Interviewer: The target is an addiction module antidote protein of the HigA family, from unclassified Xanthomonadales: MATINKQRPPVHPGDILAEEFLLPMHMSQYRLAKECQMSPRHVNELVKRLRAVTAPTALALGKFFGVDPQWWMNLQSHYELELARRSTVVAKKVARVKPFANAA

The starting binder is a nanobody: EVQLVESGGGLVQAGESLRLSCAASGSTSGIIESGWYRQPPGKQREGVAAIVGDNNKFYAESVKGRFAISKANAKNTVYLQMNSLRPEDTAVYYCKVLVDIESYWGQGTQVTVSS

In silico complex, binder last:
Amino acid sequence: MATINKQRPPVHPGDILAEEFLLPMHMSQYRLAKECQMSPRHVNELVKRLRAVTAPTALALGKFFGVDPQWWMNLQSHYELELARRSTVVAKKVARVKPFANAA
Amino acid sequence: EVQLVESGGGLVQAGESLRLSCAASGSTSGIIESGWYRQPPGKQREGVAAIVGDNNKFYAESVKGRFAISKANAKNTVYLQMNSLRPEDTAVYYCKVLVDIESYWGQGTQVTVSS
């Protein structure tokens, strides 16, 4: 049985925006930018995984698509946490943290 | 995990209608988007229609005014009403749902429209 590679990049909210919303709806980045009061560059950077979804962006996307803005923020949080879990620098720092019950 | 089963495909004449159904089972709470895609012979899969959130419906330009997407939440079922069918609507039609960051797909149902 072949082993499935588990080292895929974490899913960025921009991946979801592009592949699950824009592509199926045949919606251009320019139209999304116009409808959401964002610059075309802002939308492009989201799609290219170069920009985080912030609360203002989540509110705009949520209103436009009819989805709870919290869901967009959750996607961003999941991405950031998964990225941090894969960081050896972060892992070394966290290894020094003791649970409250064991703290001196 | 979500399992999707499409039904309602078949062979029809141009101008006729078909209604596709997609029954979802498993962990169906938290569906963000439900939609229909199609893959015409020898072409890439393309989006056809989607419901986002409770009631926002989106359609490919080629099907606007002819196709209608709907859902019955009590049955965990999504429908695609396809009216005024044309030979270019011939494709395998797939149901898809998005739950969090995971997409789940049905196995597809063939729609063939003869002239």
């Amino acid at each position: 049985m072949a082993t499935i590679n588990k080292q895929r990049p974490p899913v960025h909210p921009g991946d979801i925006l592009a592949e699950e919303f824009l592509l199926p709806m045949h919606m251009s980045q320019y139209r999304l930018a116009k409808e959401c009061q964002m610059s075309p560059r802002h939308v492009n950077e989201l799609v290219k995984r170069l920009r985080a979804v912030t609360a203002p962006t989540a509110l705009a996307l949520g209103k436009f698509f009819g989805v709870d803005p919290q869901w967009w923020m959750n996607l961003q949080s999941h991405y950031e946490l998964e990225l941090a879990r894969r960081s050896t620098v972060v892992a070394k720092k966290v290894a020094r943290v003791k649970p409250f019950a064991n703290a001196a | 995990e979500v399992q999707l089963v499409e039904s309602g495909g078949g062979l029809v004449q141009a101008g006729e209608s078909l209604r596709l159904s997609c029954a979802a089972s498993g962990s169906t709470s938290g569906i963000i988007e439900s939609g229909w895609y199609r893959q015409p012979p020898g072409k890439q899969r393309e989006g056809v229609a989607a419901i986002v959130g409770d009631n926002n419906k989106f359609y490919a330009e080629s099907v606007k005014g002819r196709f209608a997407i709907s859902k019955a939440n009590a049955k965990n079922t999504v429908y695609l009403q396809m009216n005024s069918l044309r030979p270019e609507d011939t494709a395998v039609y797939y149901c898809k749902v998005l739950v969090d960051i995971e997409s789940y797909w049905g196995q597809g149902t063939q729609v063939t429209v003869s002239s």

How does it sit?

Designer: Every structure and outcome here is computed, and none is measured. Numbering runs sequentially along each chain, without an antibody scheme. The nanobody covers a mostly helical, hydrophobic patch. Its CDR1 reaches the target's Val67 and Trp71, CDR2 lies over Phe21, Met25, Met27 and Phe65, and CDR3 meets Val11, Ile16, Glu20 and Trp71. Binder Lys96 and Ser103 make polar contacts with that glutamate, while framework Tyr37 rests on target Pro24.

Interviewer: What do V52Y and K96T do together?

Designer: The variant scores below the parent sequence, and its placement is uncertain. Binder Val52 fits against target Phe21 and Phe65, where tyrosine may be too bulky. Threonine cannot reproduce Lys96's salt bridge to target Glu20. Either could be responsible.

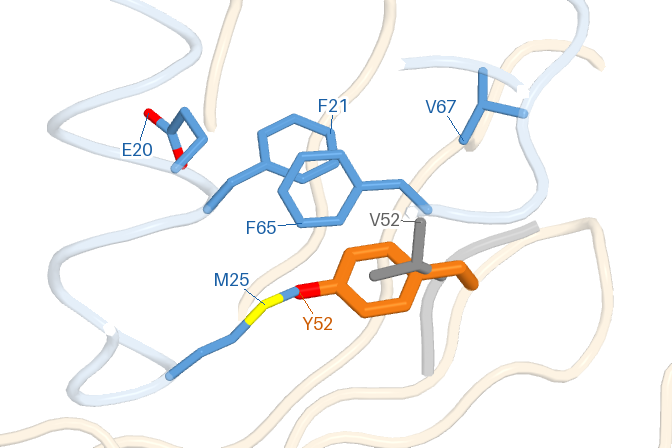
V52Y overlaid on the parent's pose, with the old side chain gray, the new one orange, and target residues including Phe21 and Phe65 blue. These views use one predicted model apiece and draw its polar contacts as dashes; the text follows the consensus of the predictions, so the two can differ.

Interviewer: And I32D, F58I and D100Q?

Designer: They are predicted to impair binding, with no reliable pose. Binder Ile32 touches target Val67 and Trp71, an unlikely home for a charge. Position 58 gives up the ring that lies against target Met25 and Met27, while binder Asp100 only grazes the target.

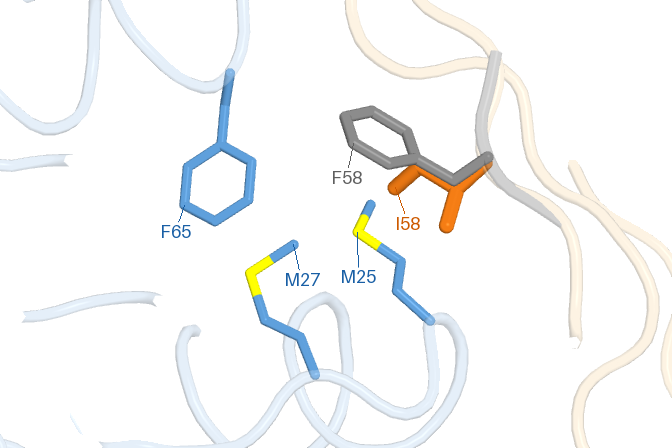
F58I overlaid on the parent's pose, near target Met25, Met27 and Phe65.

Interviewer: How about N56Y with D100G?

Designer: The pair is predicted to be deleterious, and the new contacts are unclear. Binder Asn56 hydrogen-bonds to the backbone of target Phe65, a geometry tyrosine probably cannot match. Glycine may also loosen CDR3.

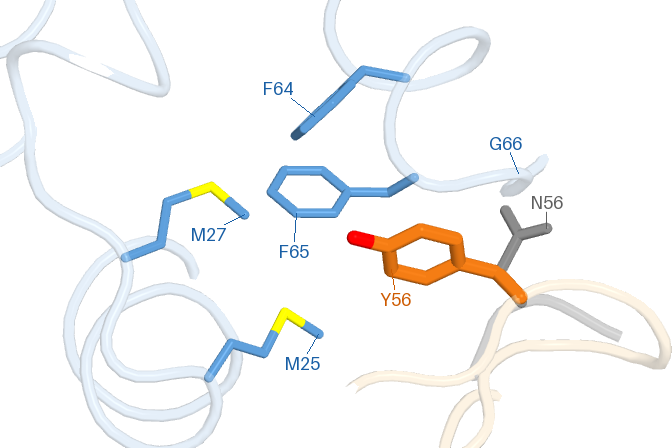
N56Y overlaid on the parent's pose, near target Phe64, Phe65 and Gly66.

Interviewer: What about Y59W and L98K?

Designer: This variant scores below the parent sequence and lacks a dependable pose. Binder Tyr59 only brushes target Met25, but Leu98 sits against target Glu20 and Trp71. Lysine might suit the acid yet fit the ring poorly, though the mutations cannot be separated.

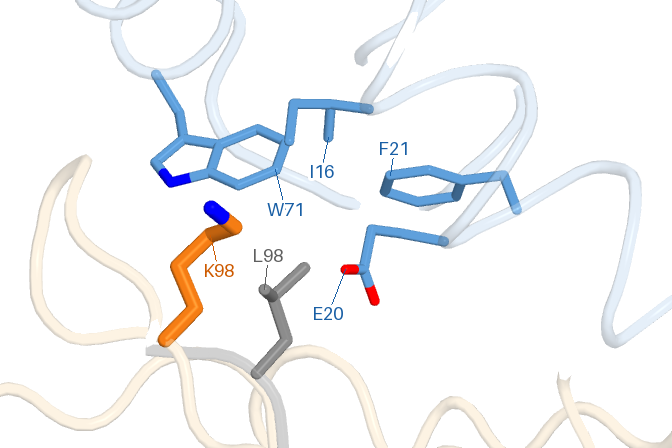
L98K beside target Glu20, Phe21 and Trp71.

Interviewer: Take V52I, F58S and I101V.

Designer: Together they are predicted to impair binding, leaving the arrangement unresolved. Position 52 grows beside the target's phenylalanines, while 58 loses its ring and 101 shrinks beside target Val11 and Ile16. Crowding or lost hydrophobic contact could explain it.

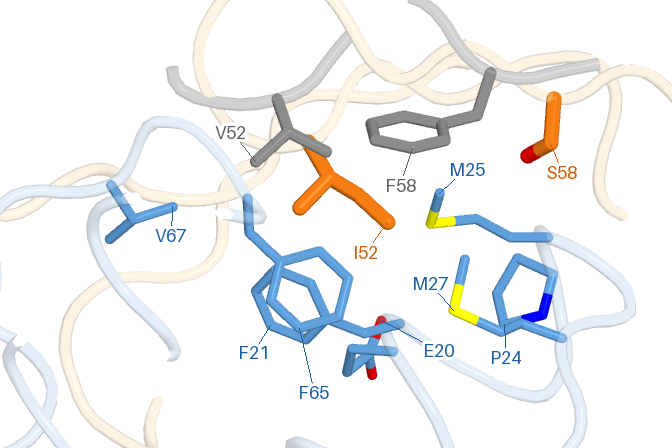
V52I and F58S near target Phe21, Met25, Met27 and Phe65.

Interviewer: What happens with N56D and F58V?

Designer: The prediction is deleterious, again without a trustworthy pose. Aspartate lacks asparagine's side-chain hydrogen-bond donor, which may matter beside the backbone of target Phe65. Valine has less reach than phenylalanine toward the target's methionines.

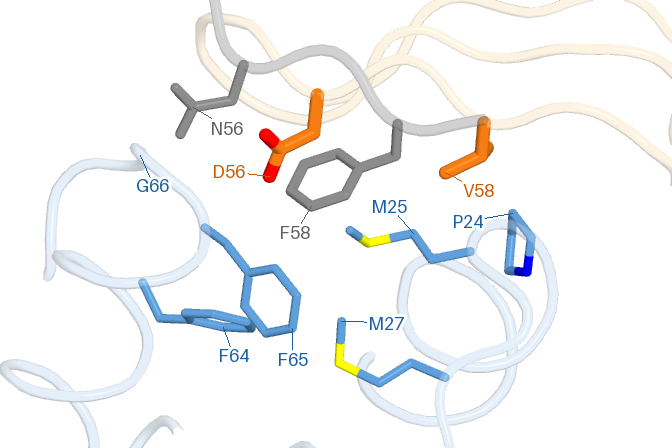
N56D and F58V near target Met25, Met27 and Phe65.

Interviewer: And V52S alone?

Designer: It is predicted to be neutral, so the parent sequence stays. Serine trades valine's contact with target Phe21 and Phe65 for hydrogen bonds to the backbone of Phe65 and Gly66. Binder Asp54 gains a backbone hydrogen bond to target Gly66, while binder Asn56 loses its bond to Phe65. Gains and losses seem to cancel.

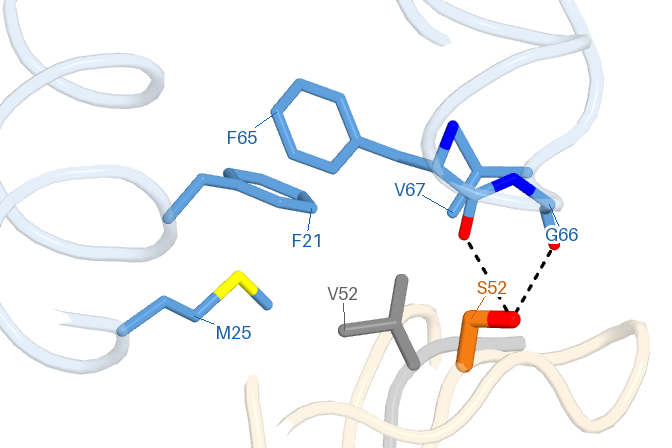
V52S beside target Phe21, Phe65 and Gly66.

Interviewer: What does G53D do?

Designer: It scores below the parent sequence, with no clear placement. Binder Gly53 skims target Gly66 and Val67. Aspartate's size or charge may suit that spot poorly, but such light contact explains little.

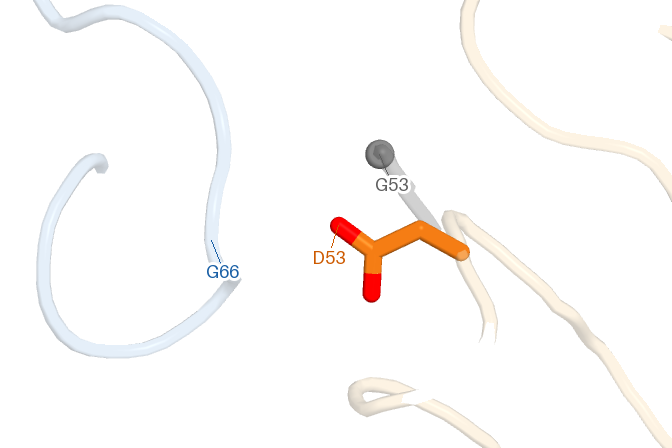
G53D overlaid on the parent's pose, beside target Gly66.

Interviewer: Consider E33P, G53M and F58S.

Designer: They are predicted to be deleterious, and the pose is doubtful. Replacing binder Glu33 removes a like charge near target Glu20, but proline may distort CDR1. Methionine adds bulk near target Gly66, and serine strips away binder Phe58's ring.

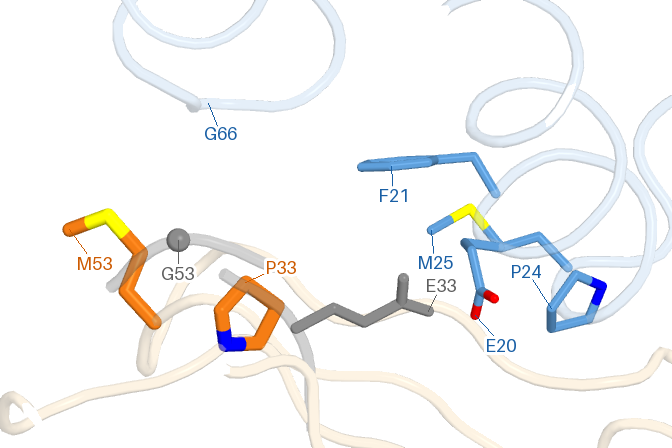
E33P and G53M overlaid on the parent's pose, near target Glu20, Phe21 and Gly66.

Interviewer: How does I101M fare?

Designer: It is predicted to improve binding and enters the parent sequence. Isoleucine at this CDR3 position touches target Val11 and Ile16. Methionine keeps Val11, leaves Ile16 and reaches Leu75 and His78. Its longer, flexible chain probably fits this surface better.

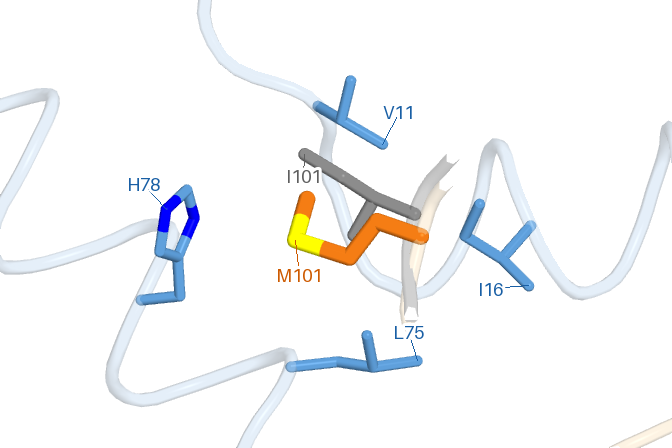
I101M among target Val11, Ile16, Leu75 and His78.

Interviewer: What about V52Y with M101F?

Designer: That scores far below the new parent sequence and cannot be placed reliably. Tyrosine again risks crowding target Phe21 and Phe65, and a rigid ring may not follow methionine's path toward target Leu75 and His78.

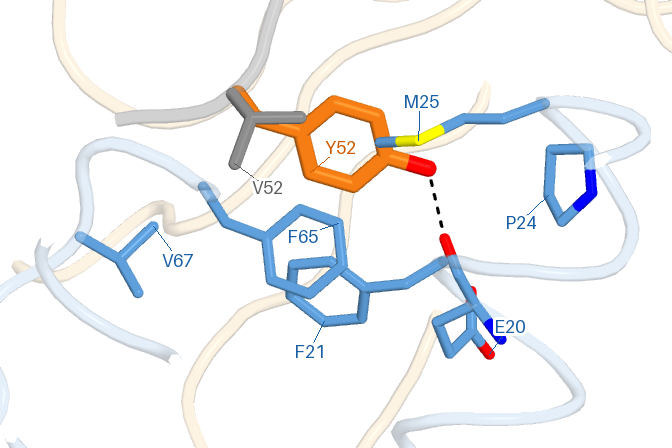
V52Y near target Phe21, Met25 and Phe65.

Interviewer: And I32K?

Designer: It is predicted to impair binding severely, with no settled pose. Binder Ile32 lies against target Val67 and Trp71, so lysine presumably spoils a close hydrophobic fit and brings a charge that is costly to bury.

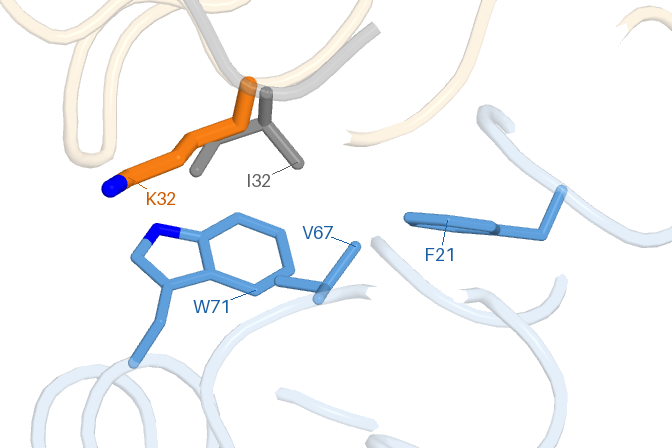
I32K near target Phe21, Val67 and Trp71.

Interviewer: What of I32V and F58L?

Designer: The variant scores far below the parent sequence, and its contacts are uncertain. Both mutations keep hydrophobic character but shrink side chains, facing target Val67 and Trp71 in one case and Met25 in the other. Being hydrophobic apparently isn't enough.

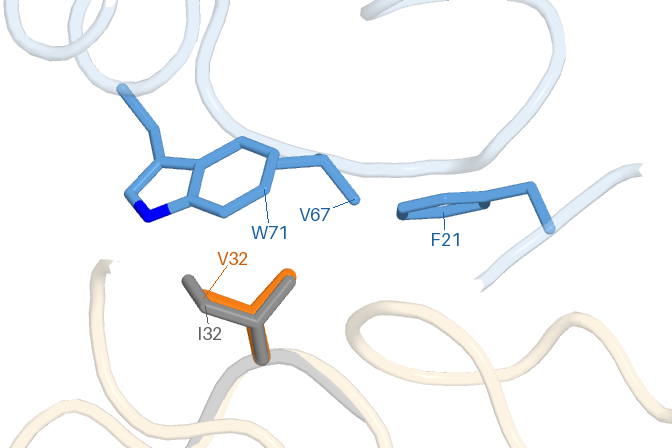
I32V near target Phe21, Val67 and Trp71.

Interviewer: How do E33L and V52S do?

Designer: They are predicted to be strongly beneficial, and both join the parent sequence. Leucine removes the like charge near target Glu20 and nestles against target Phe21 and Met25. Serine again bonds to the backbone of target Phe65 and Gly66, with the same shifts at binder Asp54 and Asn56. Since V52S alone is neutral in the starting design, leucine may drive the gain, or the two may cooperate, with leucine covering the Phe21 surface that valine leaves.

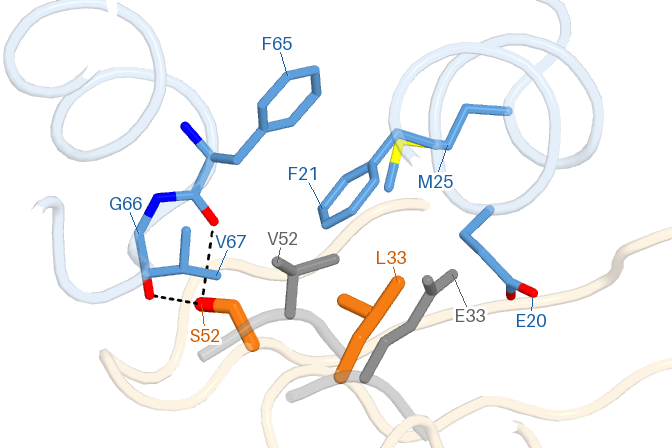
E33L and V52S near target Glu20, Phe21, Met25, Phe65 and Gly66.

Interviewer: And G53S, D54G and D100N?

Designer: This variant scores above the parent sequence and replaces it. Binder Ser53 only grazes target Gly66 and Val67. Binder Gly54 loses aspartate's packing but keeps the backbone hydrogen bond to Gly66, and binder Asn100 keeps a backbone hydrogen bond to target Trp71. Shedding negative charge might help, but the contacts don't explain the gain.

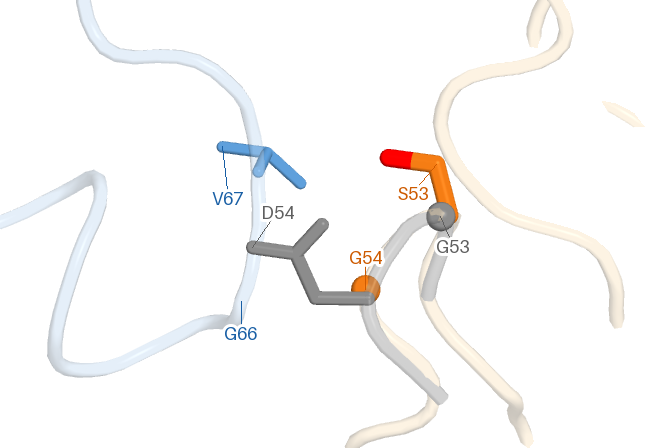
G53S and D54G beside target Gly66 and Val67.

Interviewer: What about F58M, N100W and S103H?

Designer: The predicted effect is neutral, and they aren't kept. Methionine preserves phenylalanine's contacts with target Met25 and Phe65. Tryptophan adds packing against target Trp71, Asn74, Leu75 and His78, and histidine retains serine's hydrogen bond to target Glu20 while packing against it. Binder Leu33, however, loses contact with target Met25. More contact need not mean a better design.

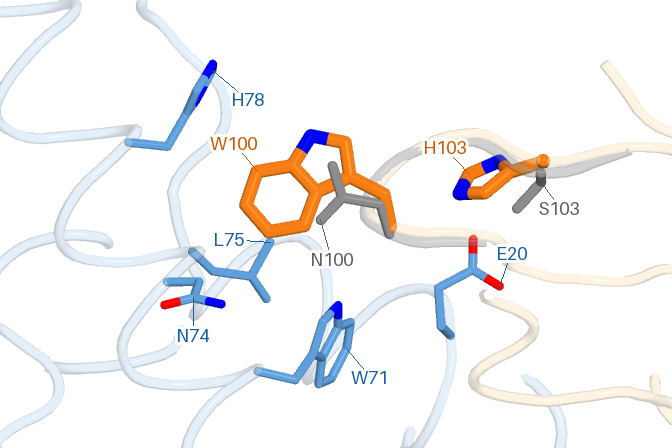
N100W and S103H near target Glu20, Trp71, Asn74, Leu75 and His78.

Interviewer: And I32L?

Designer: It scores below the parent sequence. Leucine still touches target Trp71 but loses Val67. The two side chains are the same size, so isoleucine's branching pattern probably matters.

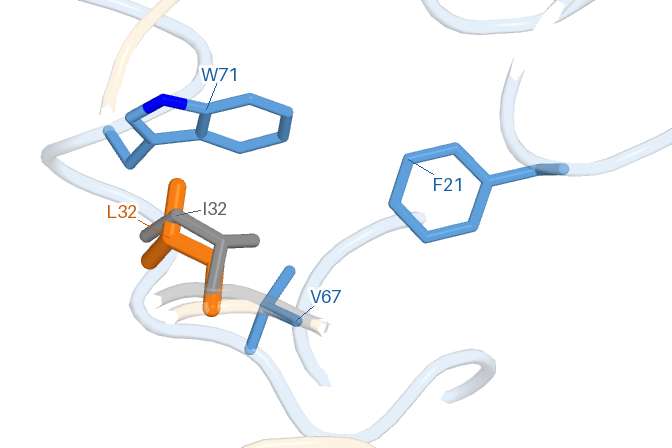
I32L near target Phe21, Val67 and Trp71.

Interviewer: Which design comes out best overall?

Designer: The one carrying E33L, V52S, G53S, D54G, D100N and I101M. It scores far above the start, with a confidently predicted interface: EVQLVESGGGLVQAGESLRLSCAASGSTSGIILSGWYRQPPGKQREGVAAISSGNNKFYAESVKGRFAISKANAKNTVYLQMNSLRPEDTAVYYCKVLVNMESYWGQGTQVTVSS

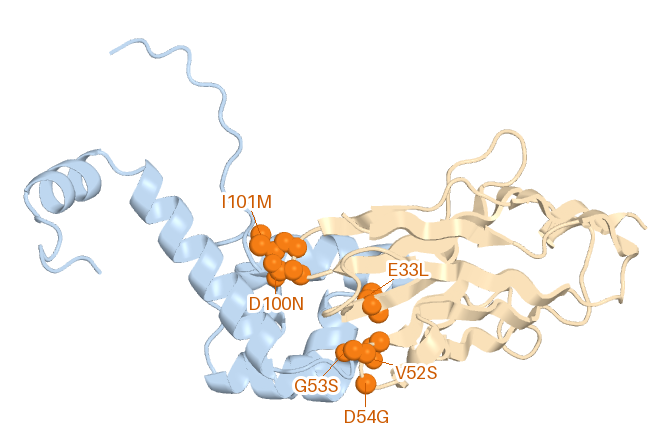
The whole final complex, with the target pale blue, the binder pale orange and side chains that differ from the start as orange spheres.

Interviewer: What does this target want from a binder?

Designer: The predictions favor closely fitted hydrophobic side chains: binder Ile32 against target Val67 and Trp71, Leu33 against Phe21 and Met25, Phe58 against Met25 and Phe65, Leu98 against Trp71, and a flexible Met101 spanning Val11, Leu75 and His78. Small or polar CDR2 residues, namely Ser52, Gly54 and Asn56, hydrogen-bond to the target backbone from Phe64 to Gly66. Binder Lys96 and Ser103 supply partners for target Glu20.

They disfavor replacing binder Ile32, even with leucine, and placing aspartate at 53. Combined mutations also caution, less certainly, against bulk at 52, shorter side chains at 58, and an acid at 33 beside the target's Glu20.